# Fitting a minibinder to a head-tail adaptor protein

A tryptophan in the company of arginines marked out our site on the head-tail adaptor protein from Rhizobiaceae. Facing it was a helical minibinder of 77 residues. Every structure and outcome here came from computation, and none from experiment.

The target: MLSNLDPGALSARLAWEHPVEAPDGQGGVSIAYQTAGALWARIEPVQARWEEAGNEAGAERTHRIWLRHRDDLKAGDRLRLGARLFTLLSLHDPDETRRMLVAEARELVS

The starting binder: SAFDKMSKKSIQEFRKLAKKLRKKGYSNDAAYDILEKLFEKKAKGLKISSNEKQDFIEAILAKFYSPEALLALALNQ

Predicted starting complex, target first:
Amino acid sequence: MLSNLDPGALSARLAWEHPVEAPDGQGGVSIAYQTAGALWARIEPVQARWEEAGNEAGAERTHRIWLRHRDDLKAGDRLRLGARLFTLLSLHDPDETRRMLVAEARELVS
Amino acid sequence: SAFDKMSKKSIQEFRKLAKKLRKKGYSNDAAYDILEKLFEKKAKGLKISSNEKQDFIEAILAKFYSPEALLALALNQ
């Protein structure tokens, strides 16, 4: 079996952050992030095929991020690897066994 | 957290085992599975959630499996 599901490849230690609303000083709110912990993960590289399929409109950077299954990681959370930030768009259990999670993540550039 | 619920002696056993597994060349995944089996023994009768278990084991591994942790460990003896 090819090892994209191999937990031994969870070699990146990502900081994990929750979004929280904060007052913006003008009667509204903005989103800030609080540290929630850290997670071992594997970040799949961006696939060139998505750019070709997307007519130039697909300049958005997305990644699959593999993690061990847990109940408290949610869409909207942020993961950090050094200067790199990933906002989680969705989460699913790839084989329904509650061993792994796969997150679709948008990488924030500049 | 599981660190608050486990004895200091048990925590030291996890750290010693994780260090041994790293030196033997076990992957992050293989080490996790081995530490999980030890966790099941040591946490018997304790009220520890699956998320707390994962946090505990992953934190133990982080001490020995990241380059920053390995450097810090080597400097601190």

From binder helix 2, Asn28 and Tyr32 met target Arg68, while Asp33 paired with target Arg99. From helix 3, Asn51 hydrogen-bonded to the backbone of target Asp71, Asp55 paired with target Arg70, and Glu58, Ala62 and Tyr65 gathered around target Trp40. Each mutant was built on the best binder so far, which I'll call the template.

## 1. Tyr65 to Phe, Ser66 to Thr

We began with Tyr65 to Phe and Ser66 to Thr, and predicted affinity improved. At the end of helix 3, Phe65 rested on target Trp40 as the tyrosine had. Next door, Thr66 packed against that ring, which serine had only grazed, and binder Leu61 joined in. Fuller burial of the tryptophan may explain the gain, though neither change was tested alone. Both entered the template.

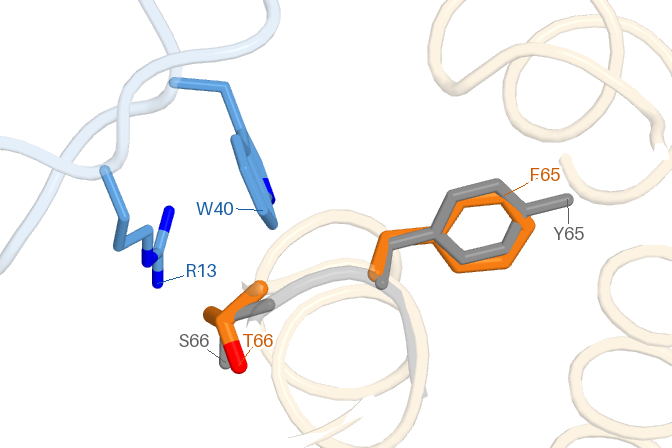
Tyr65 to Phe and Ser66 to Thr, with old side chains gray, new ones orange, and target Arg13 and Trp40 blue. In every panel, a dashed line is a polar contact in that particular model; the text counts only contacts that most of the models share.

## 2. Ser27 to Tyr

Ser27 to Tyr seemed to hurt modelled binding badly. This loop serine had brushed target Gly8, and with tyrosine no reliable complex emerged. Perhaps the ring needed more room than the loop offered.

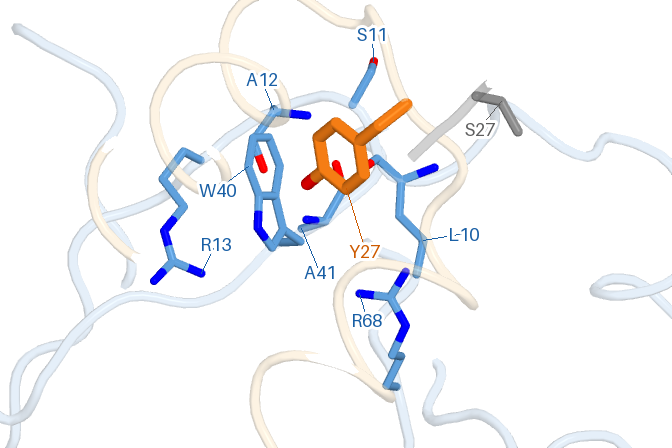
Ser27 to Tyr, laid onto the template's pose near target Leu10, Ser11 and Trp40.

## 3. Phe14 to Val, Lys37 to Asp

Introducing Phe14 to Val and Lys37 to Asp lowered predicted binding. Neither position, in helices 1 and 2, held a steady target contact before or after, yet binder Asn28 and Glu58 lost their bonds to target Arg68. The effect may have travelled through the binder's own fold.

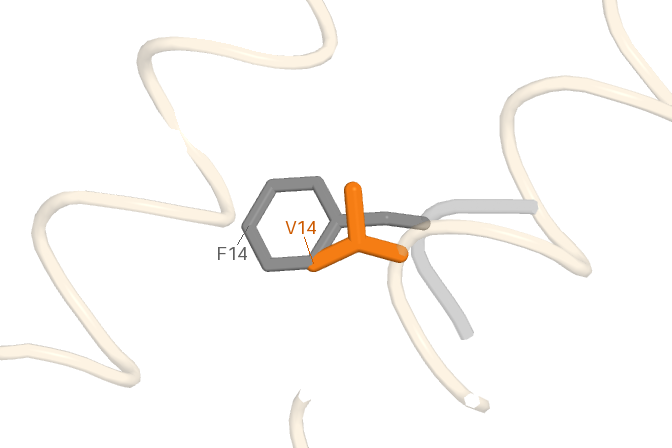
Phe14 to Val, with no target residue close enough to draw.

## 4. Glu58 to Leu

Computed binding by the Glu58 to Leu mutant trailed far behind the template's. The glutamate had formed salt bridges with target Arg13 and Arg68, and had both hydrogen-bonded to and leaned on target Trp40. With leucine, the binder could not be placed confidently. A branched, greasy side chain may sit poorly between those charges.

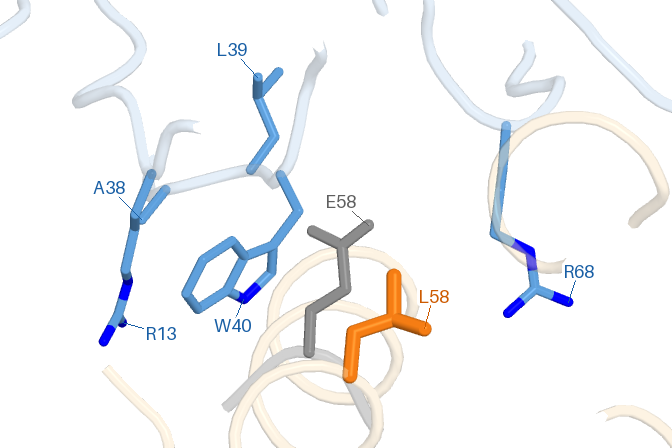
Glu58 to Leu beside target Arg13, Trp40 and Arg68.

## 5. Ser27 to Val, Glu58 to Gln

Next came Ser27 to Val with Glu58 to Gln, and predicted affinity worsened sharply. The light touch on target Gly8 and the glutamate's network gave way to an uncertain arrangement. Glutamine kept the bulk without the charge, and valine enlarged the loop residue, so either could have contributed.

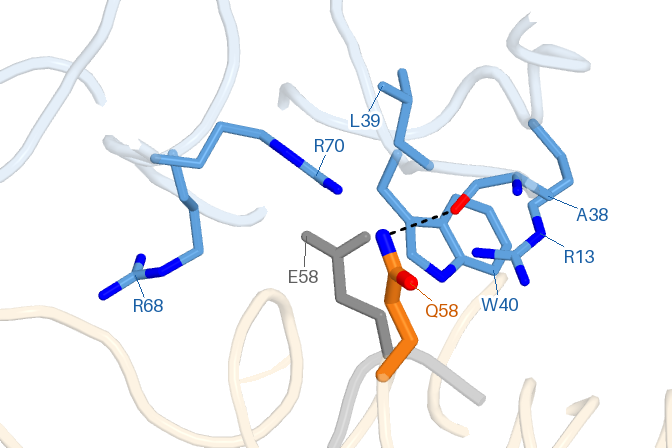
Glu58 to Gln among target Arg13, Trp40, Arg68 and Arg70.

## 6. Asn51 to Asp

Asn51 to Asp appeared very damaging to modelled binding. The asparagine had hydrogen-bonded to the backbone of target Asp71, whereas the mutant found no convincing position. Aspartate lacks the amide's donor group, and its charge was plausibly repelled by target Asp71 and Asp72.

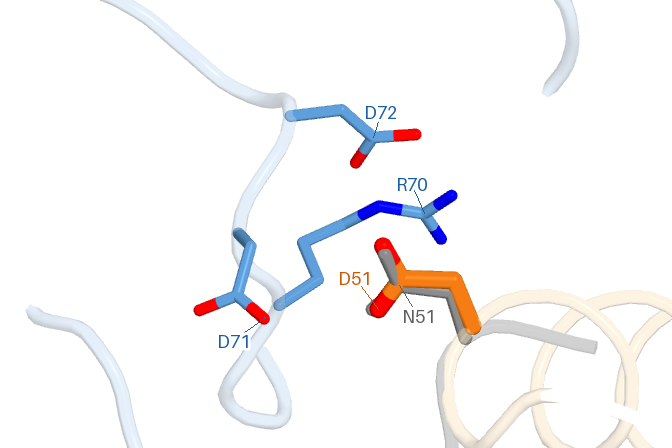
Asn51 to Asp beside target Arg70, Asp71 and Asp72.

## 7. Asp55 to Trp, Ala59 to Lys

Bringing Asp55 to Trp and Ala59 to Lys into helix 3 greatly lowered expected binding. Asp55 had paired with target Arg70, and Ala59 had skimmed target Arg13; afterwards the docking was unreliable. Removing an acid and adding a base probably suited these arginines poorly, though bulk may also have mattered.

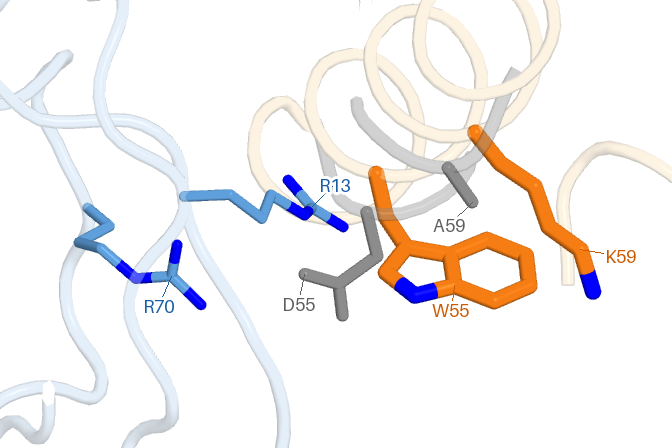
Asp55 to Trp and Ala59 to Lys with target Arg13 and Arg70.

## 8. Ala30 to Ile, Glu58 to Gln

With Ala30 to Ile and Glu58 to Gln, predicted binding fell far short of the template's. Position 30, in helix 2, made no lasting target contact either way. Gln58 lay against target Leu10, Trp40 and Arg68 without the glutamate's polar bonds, and the binder shifted. Its Asn28 left target Trp40 and Arg68 for Asp6, Gly8 and Ala9, and its Asp55 lost target Arg70. Either change could have driven the move.

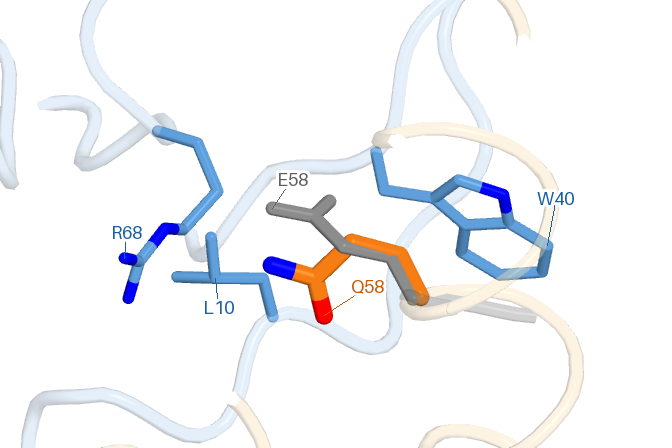
Glu58 to Gln near target Leu10, Trp40 and Arg68, with the old binder laid onto the new pose.

## 9. Arg22 to Ala

Then came Arg22 to Ala, and computed affinity improved. Neither residue at this helix 1 position steadily touched the target, although binder Asn51 gained a hydrogen bond to target Asp72. No direct contact explained the result; shedding positive charge may have helped against an arginine-rich site. Ala22 was carried forward.

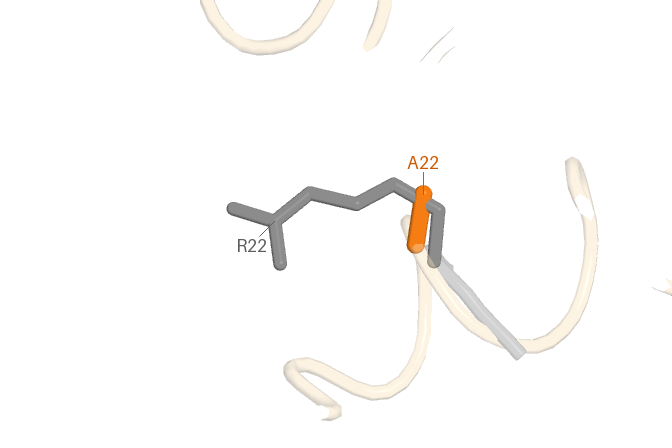
Arg22 to Ala, with no target residue within drawing range.

## 10. Asp4 to Lys, Glu58 to Gly

Asp4 to Lys with Glu58 to Gly seemed to help predicted binding. Loop position 4 had no steady target contact in either form. Gly58 gave up both salt bridges and kept only its backbone hydrogen bond to target Trp40, while binder Asn28 lost hydrogen bonds to target Leu10 and Arg68.

In exchange, binder Gln54 bonded to the backbone of target His69 and both bonded to and packed against target Arg70. Removing a side chain may have let helix 3 settle more comfortably, but we cannot divide the credit. Both changes joined the template.

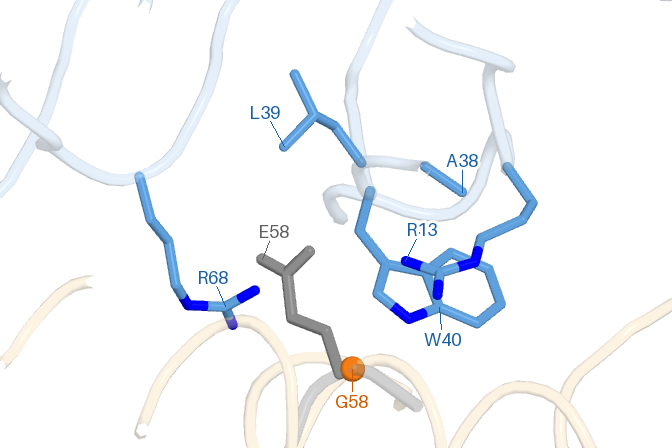
Glu58 to Gly facing target Arg13, Trp40 and Arg68.

## 11. Tyr32 to Leu, Phe65 to Met

Introducing Tyr32 to Leu and Phe65 to Met cut modelled binding steeply. Tyr32 had lain against target Arg68, while Phe65 by now only grazed target Trp40. No trustworthy pose remained. Aromatic rings pack well on arginine, so losing the tyrosine was a plausible cause, though it was not isolated.

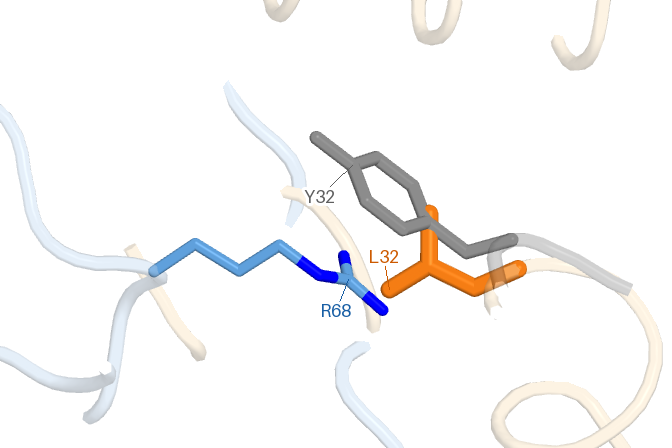
Tyr32 to Leu, laid onto the template's pose beside target Arg68.

## 12. Ala62 to Met

Expected binding by the Ala62 to Met mutant lagged far behind the template's. The alanine, in helix 3, had nestled against target Arg13, and methionine left the complex poorly defined. The space probably could not hold so long a side chain.

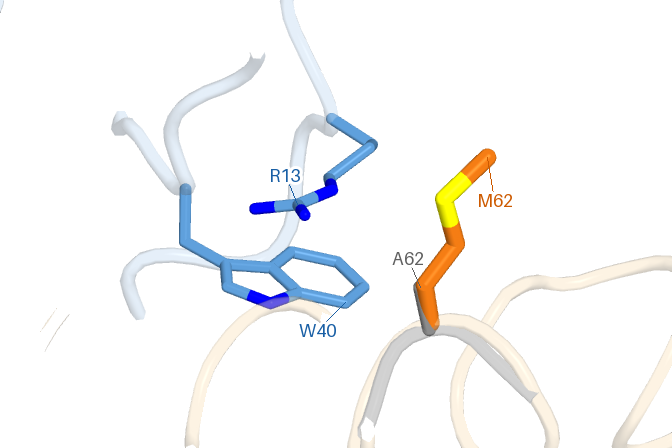
Ala62 to Met, laid onto the template's pose near target Arg13 and Trp40.

## 13. Asn51 to Val, Gly58 to Asp

For Asn51 to Val with Gly58 to Asp, predicted affinity worsened. Valine traded hydrogen bonds to target Asp71 and Asp72 for simple packing on the latter. Asp58 kept the backbone bond to target Trp40, packed against it and paired with target Arg68, which binder Gln54 now also touched. The lost hydrogen bonds may have outweighed these additions, or the aspartate may itself have carried a cost.

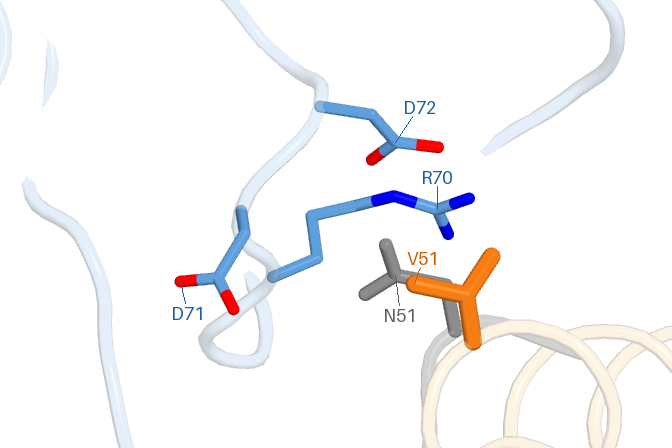
Asn51 to Val next to target Arg70, Asp71 and Asp72.

## 14. Asp55 to Asn, Leu61 to Ile

Asp55 to Asn with Leu61 to Ile looked severely harmful to computed binding. The original residues had paired with target Arg70 and covered target Trp40, respectively, and the mutant had no dependable placement. Sizes hardly changed, which suggested that charge at 55, shape at 61, or both mattered.

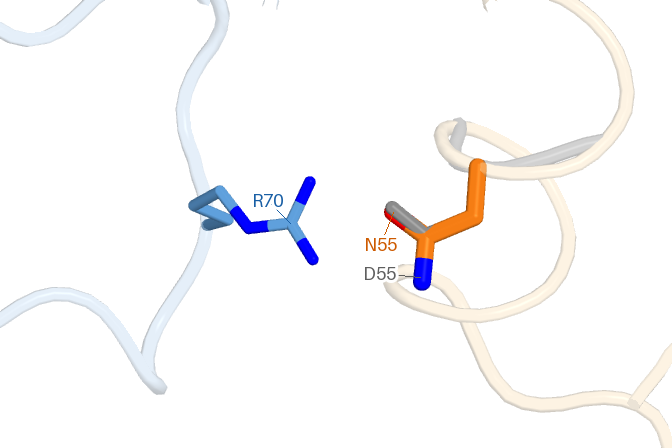
Asp55 to Asn, laid onto the template's pose beside target Arg70.

## 15. Asn28 to Ser, Gly58 to Asp

Introducing Asn28 to Ser and Gly58 to Asp reduced predicted binding. Asn28 had packed against target Trp40, whereas serine only brushed target Leu10, Ser11 and Arg68. Asp58 again added packing on target Trp40 and a salt bridge to target Arg68, but binder Ala62 came away from target Arg13. Looser packing at 28 and 62 may have cost more than the bridge returned.

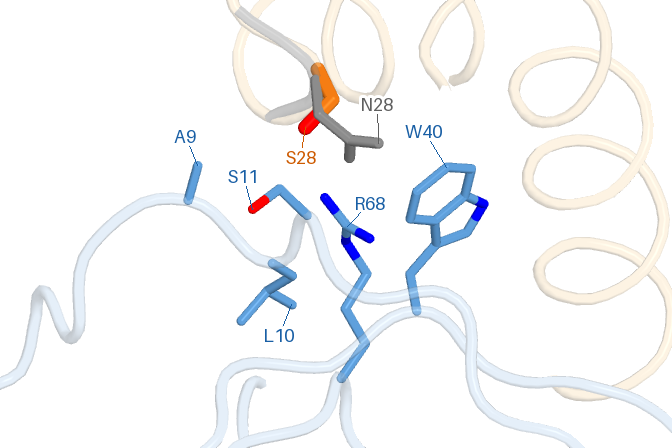
Asn28 to Ser among target Leu10, Ser11, Trp40 and Arg68.

## 16. Asp29 to Ile, Asn51 to Arg

With Asp29 to Ile and Asn51 to Arg, modelled binding dropped far below the template's. From helix 2, Asp29 had touched target Ala9, bonded to the backbone of target Leu10 and paired with target Arg68. Asn51 had held target Asp71 and Asp72. No credible pose emerged, perhaps because a long arginine, despite its suitable charge, could not make up for two short polar anchors.

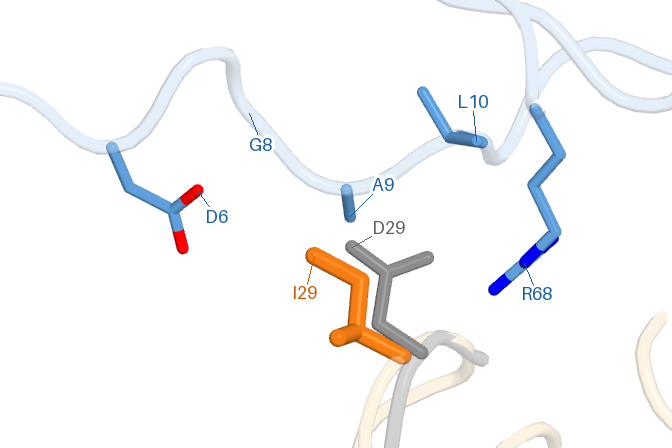
Asp29 to Ile, laid onto the template's pose near target Ala9, Leu10 and Arg68.

## What the target wanted

The best design was mutant 10, predicted to bind far better than the starting binder. It carried Asp4 to Lys, Arg22 to Ala, Glu58 to Gly, Tyr65 to Phe and Ser66 to Thr.

Its sequence: SAFKKMSKKSIQEFRKLAKKLAKKGYSNDAAYDILEKLFEKKAKGLKISSNEKQDFIGAILAKFFTPEALLALALNQ

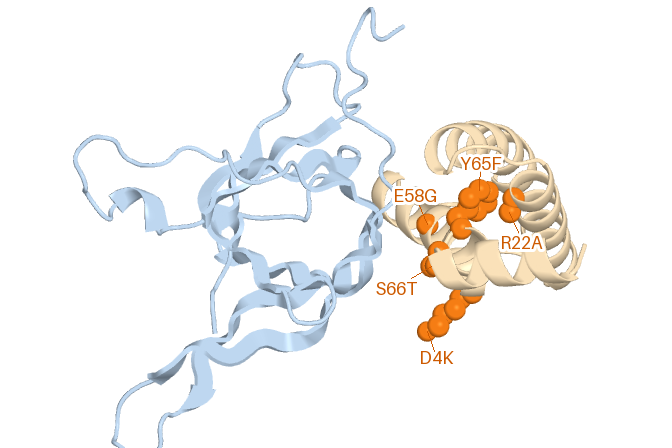
The final complex, with the target pale blue, the binder pale orange, and side chains that differ from the start as orange spheres.

So what did the predictions favor? In the confidently modelled final interface, binder Asn28 and Leu61 packed on target Trp40, Gly58 bonded to it through the backbone, and a small Ala62 fitted against target Arg13. An acid at binder position 29 and an aromatic ring at 32 met target Arg68. Binder Gln54 and Asp55 held target Arg70, and a neutral amide at 51 engaged target Asp71 and Asp72.

The predictions disfavored bulk at binder positions 27 and 62, leucine at 58 and an acid at 51. Mutants that replaced Asp29, Tyr32 or Asp55 also fared badly, though each carried a second change. Above all, close fit seemed to matter more than collecting salt bridges, since the favored design had no side chain at position 58 at all.